Mutations in a nanobody designed against cytochrome c551

Target, cytochrome c551 from Thermoactinomycetaceae: MRKGWGFAAGVLLLLAACAPQQGQEQNSEPASPKTVYNNNCASCHGGNLEGGAGPSLKKVGNRYSAKDIEQVIQNGKGQMPAQNQLSDQERSKLASWLAEKK

Starting nanobody (VHH): QVQLVESGGGLVQAGGSLRLSCAASGSVSSFLVTGWYRQAPGKQRELVAAINREGKTYYADSVKGRFTLSRDNAKNTVYLQMNSLKPEDTAVYYCNVVYRRNYWGQGTQVTVSS

Co-folded model of the target and the binder:
């Protein structure tokens, strides 16, 4: 009978199961808005939003909506260069986070 | 238009020190911000330290008390003194200038062995 032949093939499949995920090296977690702020904004606006080369952002949500802030980040304003290195998701989350500062 | 030449990277044992230099074409006092970023393998680039036109400094929490940024206007050079180095500080360090736009150096490798 040829049944033992088929079982040997089945054993090979189990060995392959240990390998399938090895092709994915993931550093895919999105950065928090605070981290995005620290890496892209704090040099000008301060580590605590207090200002410096750029104005204070501590109360920016009192004067600007999230949409307004997003446009400033995307396009720049005056001496502030556009922040084109940010993804759409990073920009949107950062703008919403800043809009909460009242 | 702004050219940045970085130096001072290398291999150092944990607990040791390095001083990075960034020589700029143009007056360092005229730049809106000059700073240092770093990028470790598999991580996003992060701001390490910055100094603005008025001399106000910013430091990332991970380096406060260990790293000191200074500016020599006569030499048009910005320095990053890195003390008490840890293996976690291993990265390529980039000089950055904001002057109408962002300017970047080519990077200098810092490797901290345990």
């Amino acid at each position: 009978m040829r049944k033992g032949w088929g079982f040997a093939a089945g054993v090979l499949l189990l060995l392959a199961a240990c390998a399938p995920q090895q092709g994915q090296e993931q550093n895919s977690e999105p950065a928090s808005p605070k981290t995005v702020y620290n890496n892209n904004c704090a040099s000008c606006h301060g580590g605590n939003l207090e200002g410096g080369a750029g104005p204070s952002l501590k109360k920016v949500g009192n004067r600007y909506s999230a949409k307004d802030i997003e446009q400033v980040i995307q396009n720049g304003k005056g001496q502030m260069p556009a922040q084109n290195q940010l993804s759409d998701q990073e920009r949107s989350k950062l703008a919403s986070w800043l809009a909460e500062k009242k | 238009q702004v050219q940045l030449v970085e130096s001072g990277g290398g291999l150092v044992q944990a607990g040791g020190s390095l001083r990075l230099s960034c020589a700029a074409s143009g007056s360092v006092s005229s730049f809106l911000v000059t700073g240092w970023y770093r990028q470790a393998p598999g991580k996003q680039r992060e701001l390490v330290a910055a100094i603005n036109r008025e001399g106000k400094t910013y430091y990332a929490d991970s380096v406060k008390g260990r790293f000191t940024l200074s500016r020599d206007n006569a030499k048009n050079t910005v320095y990053l003194q890195m003390n008490s180095l840890k293996p976690e500080d291993t990265a390529v360090y980039y000089c950055n200038v904001v002057y109408r736009r962002n300017y970047w150096g080519q990077g200098t490798q810092v490797t901290v062995s345990s």

The site comprised target helix residues T35, N38, N39, A42, S43 and C44, and loop residues G46, G47, N48, E50, G51, G52, A53, Q79, P81 and A82. Numbering is sequential along each chain, without an antibody scheme. All structures and effects on binding came from computation, and none was measured experimentally.

Initially, the binder's CDR1 placed L32 against target A53, and V33 against target S43 and C44. Framework L47 and CDR2 A50 also met target S43. Binder K56 formed a salt bridge with target E50, Y58 lay on target A42 and G47, and CDR3 V98 rested on target P81.

Round 1. When N52->S (CDR2) and N102->Q (CDR3) were introduced, the prediction was tighter binding. The smaller serine settled against target A53, which asparagine had only grazed. The longer glutamine hydrogen-bonded to target N40, replacing a marginal contact with target P81. The pose also shifted, bringing binder L32 onto target P81 and giving binder Q44 a hydrogen bond to target T35. Both mutations were kept, their separate contributions unknown.

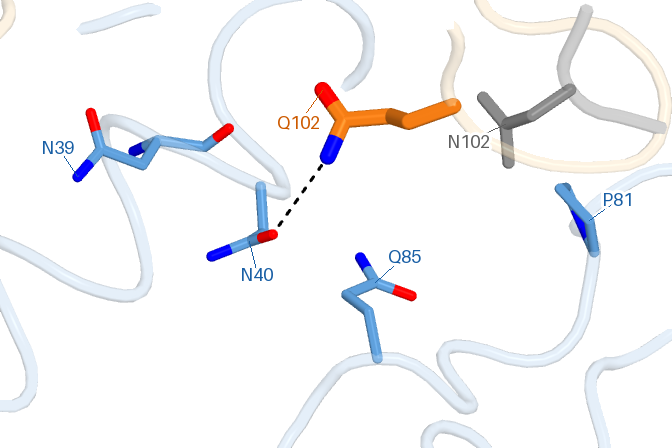
N102->Q near target N39, N40, P81 and Q85, with the old side chain gray, the new one orange and target residues blue. Only one of the repeated predictions is pictured each time, with dashes for its possible hydrogen bonds; some don't hold up in repeat predictions, and the text doesn't count them.

Round 2. Adding Y58->K in CDR2 was expected to make binding no different from that of the best design so far. Tyrosine had lain on target G47, whereas lysine met target G52 and formed a salt bridge with target E50. The charge pairing may only have offset the lost ring contact, and Y58 stayed.

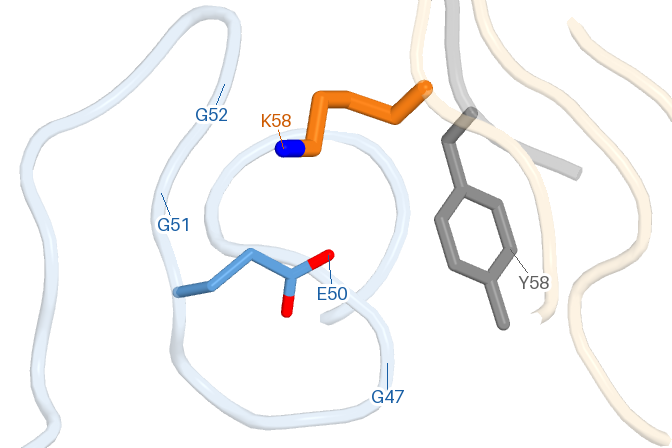
Y58->K beside target G47, E50, G51 and G52.

Round 3. For this binder, L32->I (CDR1) with K56->R (CDR2) was predicted to be binding-neutral. Isoleucine rested on target P81 as leucine had. Arginine retained lysine's contact with target G52 and added a hydrogen bond to its backbone. Both exchanges largely preserved side-chain chemistry, and neither was kept.

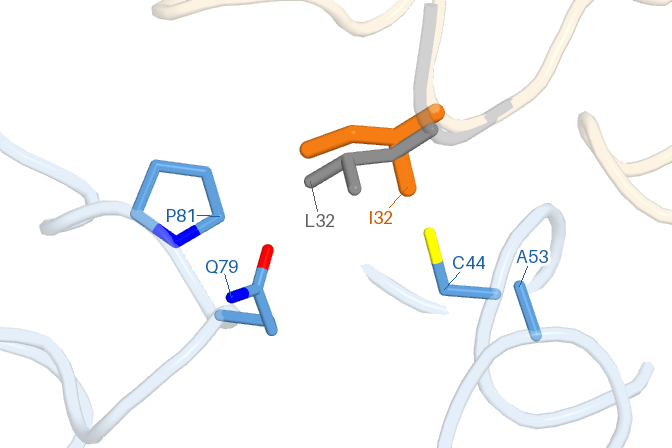
L32->I with target C44, A53, Q79 and P81.

Round 4. L32->I alone left modelled binding to the target essentially unchanged. Leucine's contact with target P81 gave way to faint contacts with target C44, A53, Q79 and P81, while binder V98 came to rest on the proline. That neighbor may have compensated, and L32 remained.

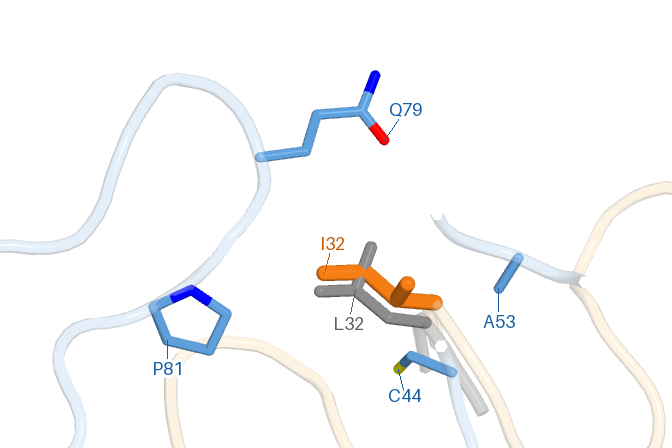
L32->I among target C44, A53, Q79 and P81.

Round 5. Introducing R53->Y and Y58->K together in CDR2 gave looser predicted binding. Arginine had hydrogen-bonded to target Q79 and tyrosine had covered target G47, but the variant could not be placed reliably and was dropped. Since Y58->K alone had been neutral, the loss probably arose from replacing the flexible, polar R53, or from the combination.

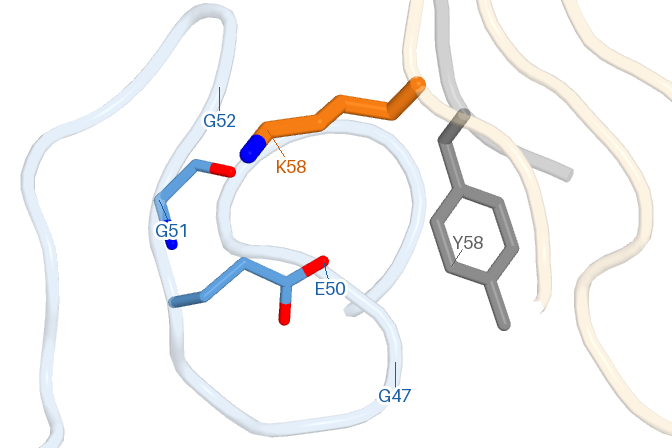
Y58->K near target G47, E50, G51 and G52.

Round 6. Adding R100->Y in CDR3 made no appreciable difference to computed binding. Both side chains merely brushed target P81, suggesting a position too peripheral for charge or aromaticity to matter much. The mutation was not retained.

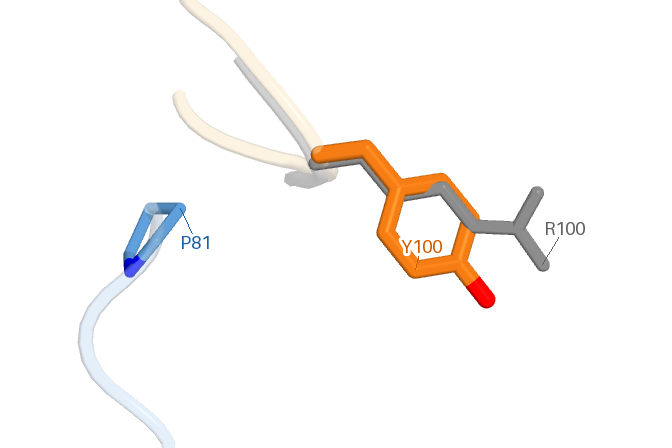
R100->Y beside target P81.

Round 7. Y58->R (CDR2) with Y99->F (CDR3) was predicted to hinder binding. Binder Y58 had rested on target G47, and Y99 had scarcely reached target P81. Without a dependable model of the new complex, the effect of the long, charged arginine could not be separated from that of the missing hydroxyl at 99. Both were discarded.

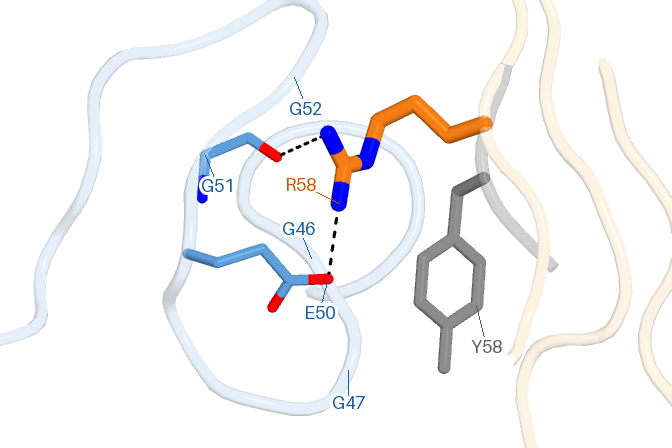
Y58->R with target G46, G47, E50, G51 and G52.

Round 8. V33->A (CDR1) with S52->N (CDR2) weakened predicted binding to the target. Valine had fitted against target S43 and C44, and serine against target A53. The variant's placement was uncertain, but trimming valine and restoring the larger asparagine could each have spoiled a close fit. Neither was kept.

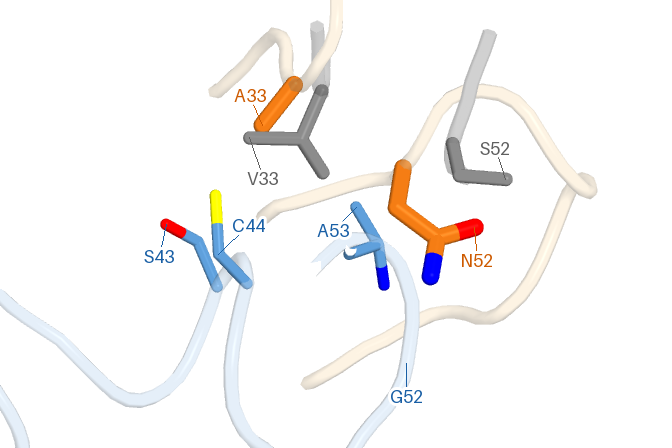
V33->A and S52->N near target S43, C44, G52 and A53.

Round 9. When Y58->N was introduced in CDR2, the model indicated tighter binding. In place of the ring's contact with target G47, asparagine hydrogen-bonded to target E50 and the backbone of target G51. Framework Y37 also gained contact with target S43. Glycine-rich loops leave their backbone accessible, which plausibly suited a short amide. This became the best design so far.

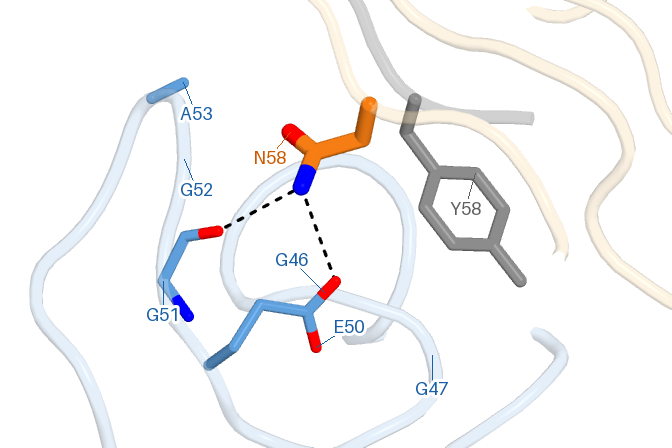
Y58->N beside target G46, G47, E50, G51, G52 and A53.

Round 10. Adding L32->A in CDR1 was expected to make binding much weaker. Leucine had leaned on target P81, whereas alanine only skimmed target A53. Elsewhere, binder Y37 left target S43, and hydrogen bonds from binder R45 to target N39 and binder N58 to target E50 disappeared. Nonpolar bulk here seemed to steady the wider interface, and leucine stayed.

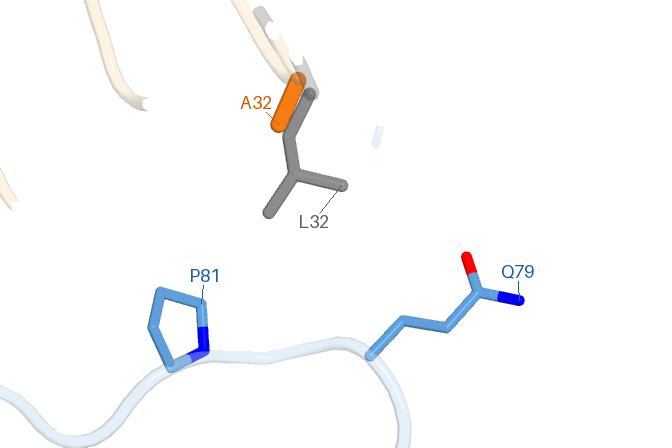
L32->A near target Q79 and P81.

Round 11. For this binder, K56->R (CDR2) with Q102->N (CDR3) greatly hindered modelled binding. Glutamine had hydrogen-bonded to target N40 and the backbone of target N39, but asparagine held no stable contact. Arginine made only slight contact with target G52, where lysine had rested. The pose moved, and binder N58 lost its bonds to target E50 and G51. Given the tolerance of K56->R in round 3, the shortened amide was the likelier cause. Both were dropped.

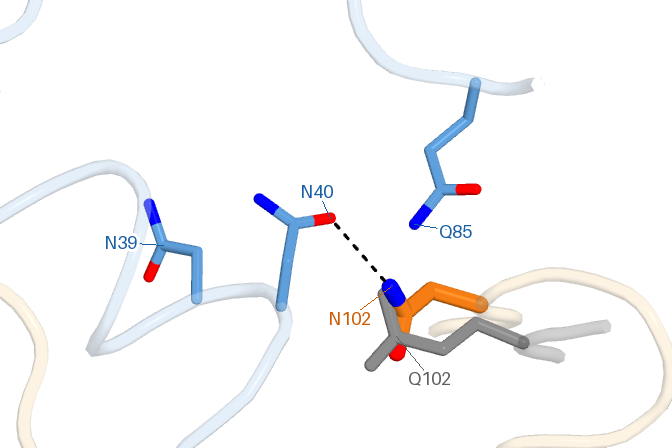
Q102->N with target N39, N40 and Q85.

Round 12. S52->L (CDR2) with R100->V (CDR3) sharply weakened predicted binding to the target. Serine had sat against target A53, while arginine had hardly reached target P81. No trustworthy pose emerged, so crowding of the target loop by leucine was only an inference, supported by the earlier tolerance of a change at 100. The pair was set aside.

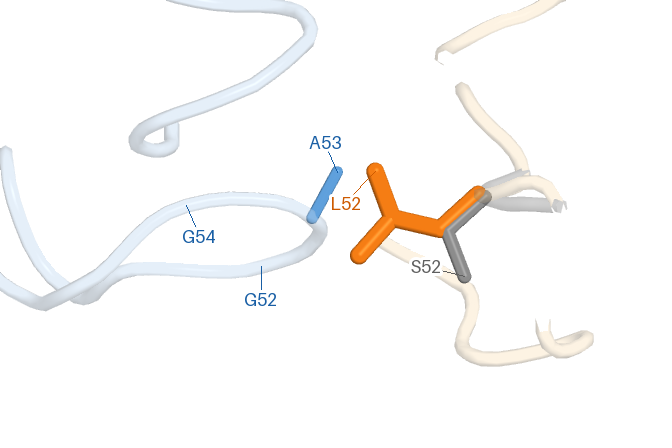
S52->L, overlaid on the earlier design's pose, with target G52, A53 and G54.

Round 13. With L32->W introduced in CDR1, looser binding was predicted. Tryptophan lay on target P81 as leucine had, but binder N58 lost its hydrogen bond to target E50. Together with round 10, this suggested that position 32 suited a medium-sized side chain. Leucine was retained.

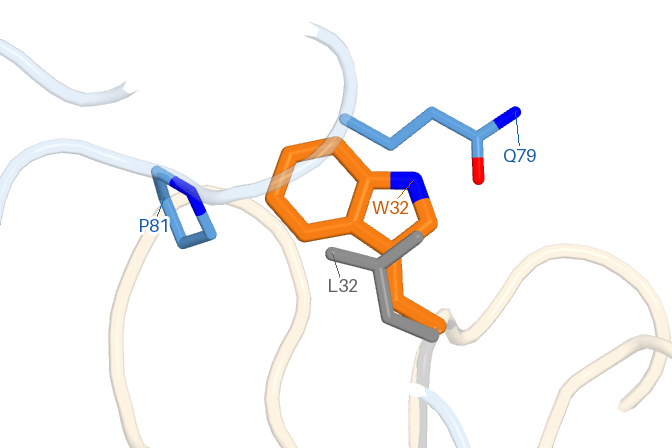
L32->W beside target Q79 and P81.

Round 14. Adding V33->A (CDR1) and S52->R (CDR2) was computed to make binding far weaker. Valine had contacted target S43 and C44, and serine target A53, but their replacements could not be positioned with confidence. As in round 8, shrinking 33 was confounded with enlarging 52. Neither mutation was carried forward.

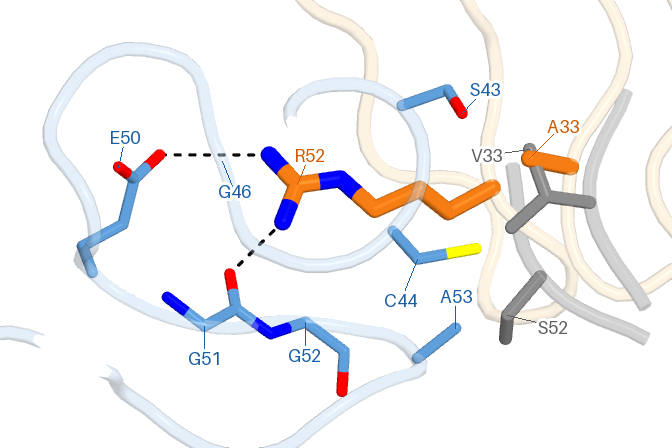
V33->A and S52->R with target S43, C44, G46, E50, G51, G52 and A53.

Round 15. L32->I (CDR1) with N96->I (CDR3) helped predicted binding greatly. I32 only grazed target A53, Q79 and P81, and I96, like asparagine before it, scarcely met target S43, so their own contacts did not explain the gain. Binder Y37 moved from target S43 to N38, and binder V98 reached target C44. Binder Q102 exchanged its hydrogen bond to target N40 for one to S43, while binder R45 lost its bond to target N39. L32->I had been neutral in an earlier design, hinting that the nonpolar I96 or the combination reseated the interface. Both were kept.

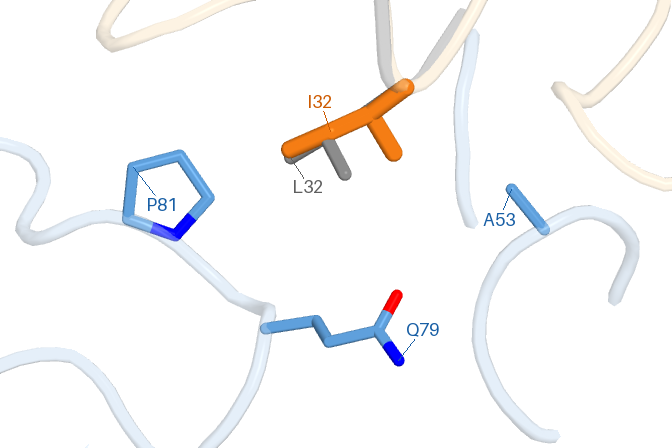
L32->I near target A53, Q79 and P81.

Round 16. S52->G (CDR2) with R100->Q (CDR3) left expected binding about level with the best design so far. Glycine lost most of serine's contact with target A53, and glutamine, like arginine, only brushed target P81 and A82. Position 52 apparently tolerated shrinking. Neither mutation was adopted.

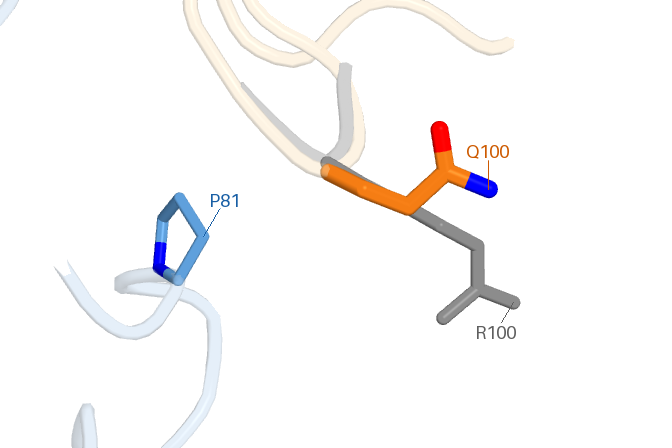
R100->Q beside target P81.

Round 17. When A50->S and K56->R were introduced in CDR2, predicted binding held steady. Serine maintained alanine's contact with target S43, arginine maintained lysine's with target G52, and each added a hydrogen bond to its partner's backbone. These bonds may only have repaid the cost of displacing water. Both original residues stayed.

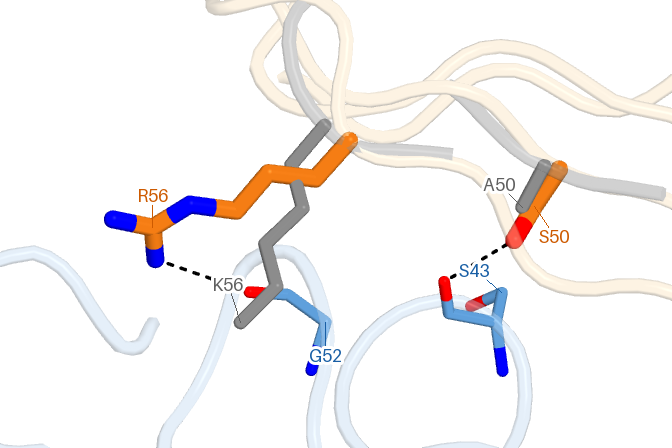
A50->S and K56->R with target S43 and G52.

The best design overall came from round 15 and carried L32->I, N52->S, Y58->N, N96->I and N102->Q. Its interface was modelled with confidence, and its predicted binding far exceeded that of the starting nanobody.

Final nanobody: QVQLVESGGGLVQAGGSLRLSCAASGSVSSFIVTGWYRQAPGKQRELVAAISREGKTNYADSVKGRFTLSRDNAKNTVYLQMNSLKPEDTAVYYCIVVYRRQYWGQGTQVTVSS

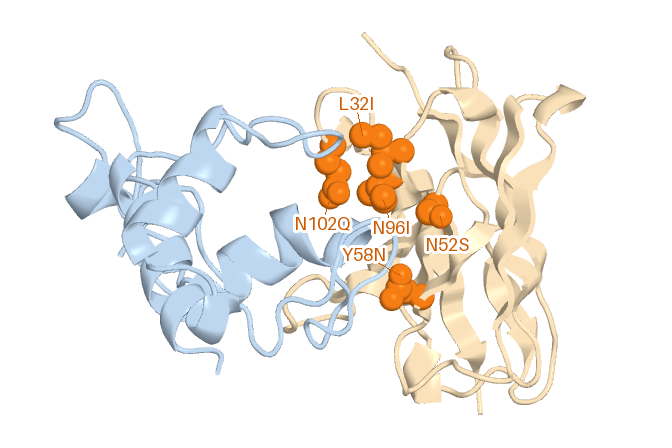
The final complex, with the target pale blue, the binder pale orange and side chains differing from the start as orange spheres.

Along the target's helical stretch, the predictions favored a compact nonpolar surface against A42, S43 and C44, supplied by binder V33, L47, A50 and V98, with I96 nearby. Polar groups flanked it: binder Y37 bonded to the target N38 backbone, Q44 to target T35, and Q102 to target S43 and the N39 backbone. At the glycine-rich loop, they favored a short amide at binder 58 for target E50 and G51, a small residue at 52 against target A53, and lysine or arginine at 56 over target G52. Near target P81, binder 32 suited leucine or isoleucine, while 100 appeared permissive.

The predictions argued against alanine or tryptophan at binder 32. Less certainly, because these mutations came in pairs, they disfavored enlarging 52, trimming V33, shortening Q102 and replacing R53 with tyrosine. An added salt bridge or hydrogen bond did not by itself ensure tighter predicted binding.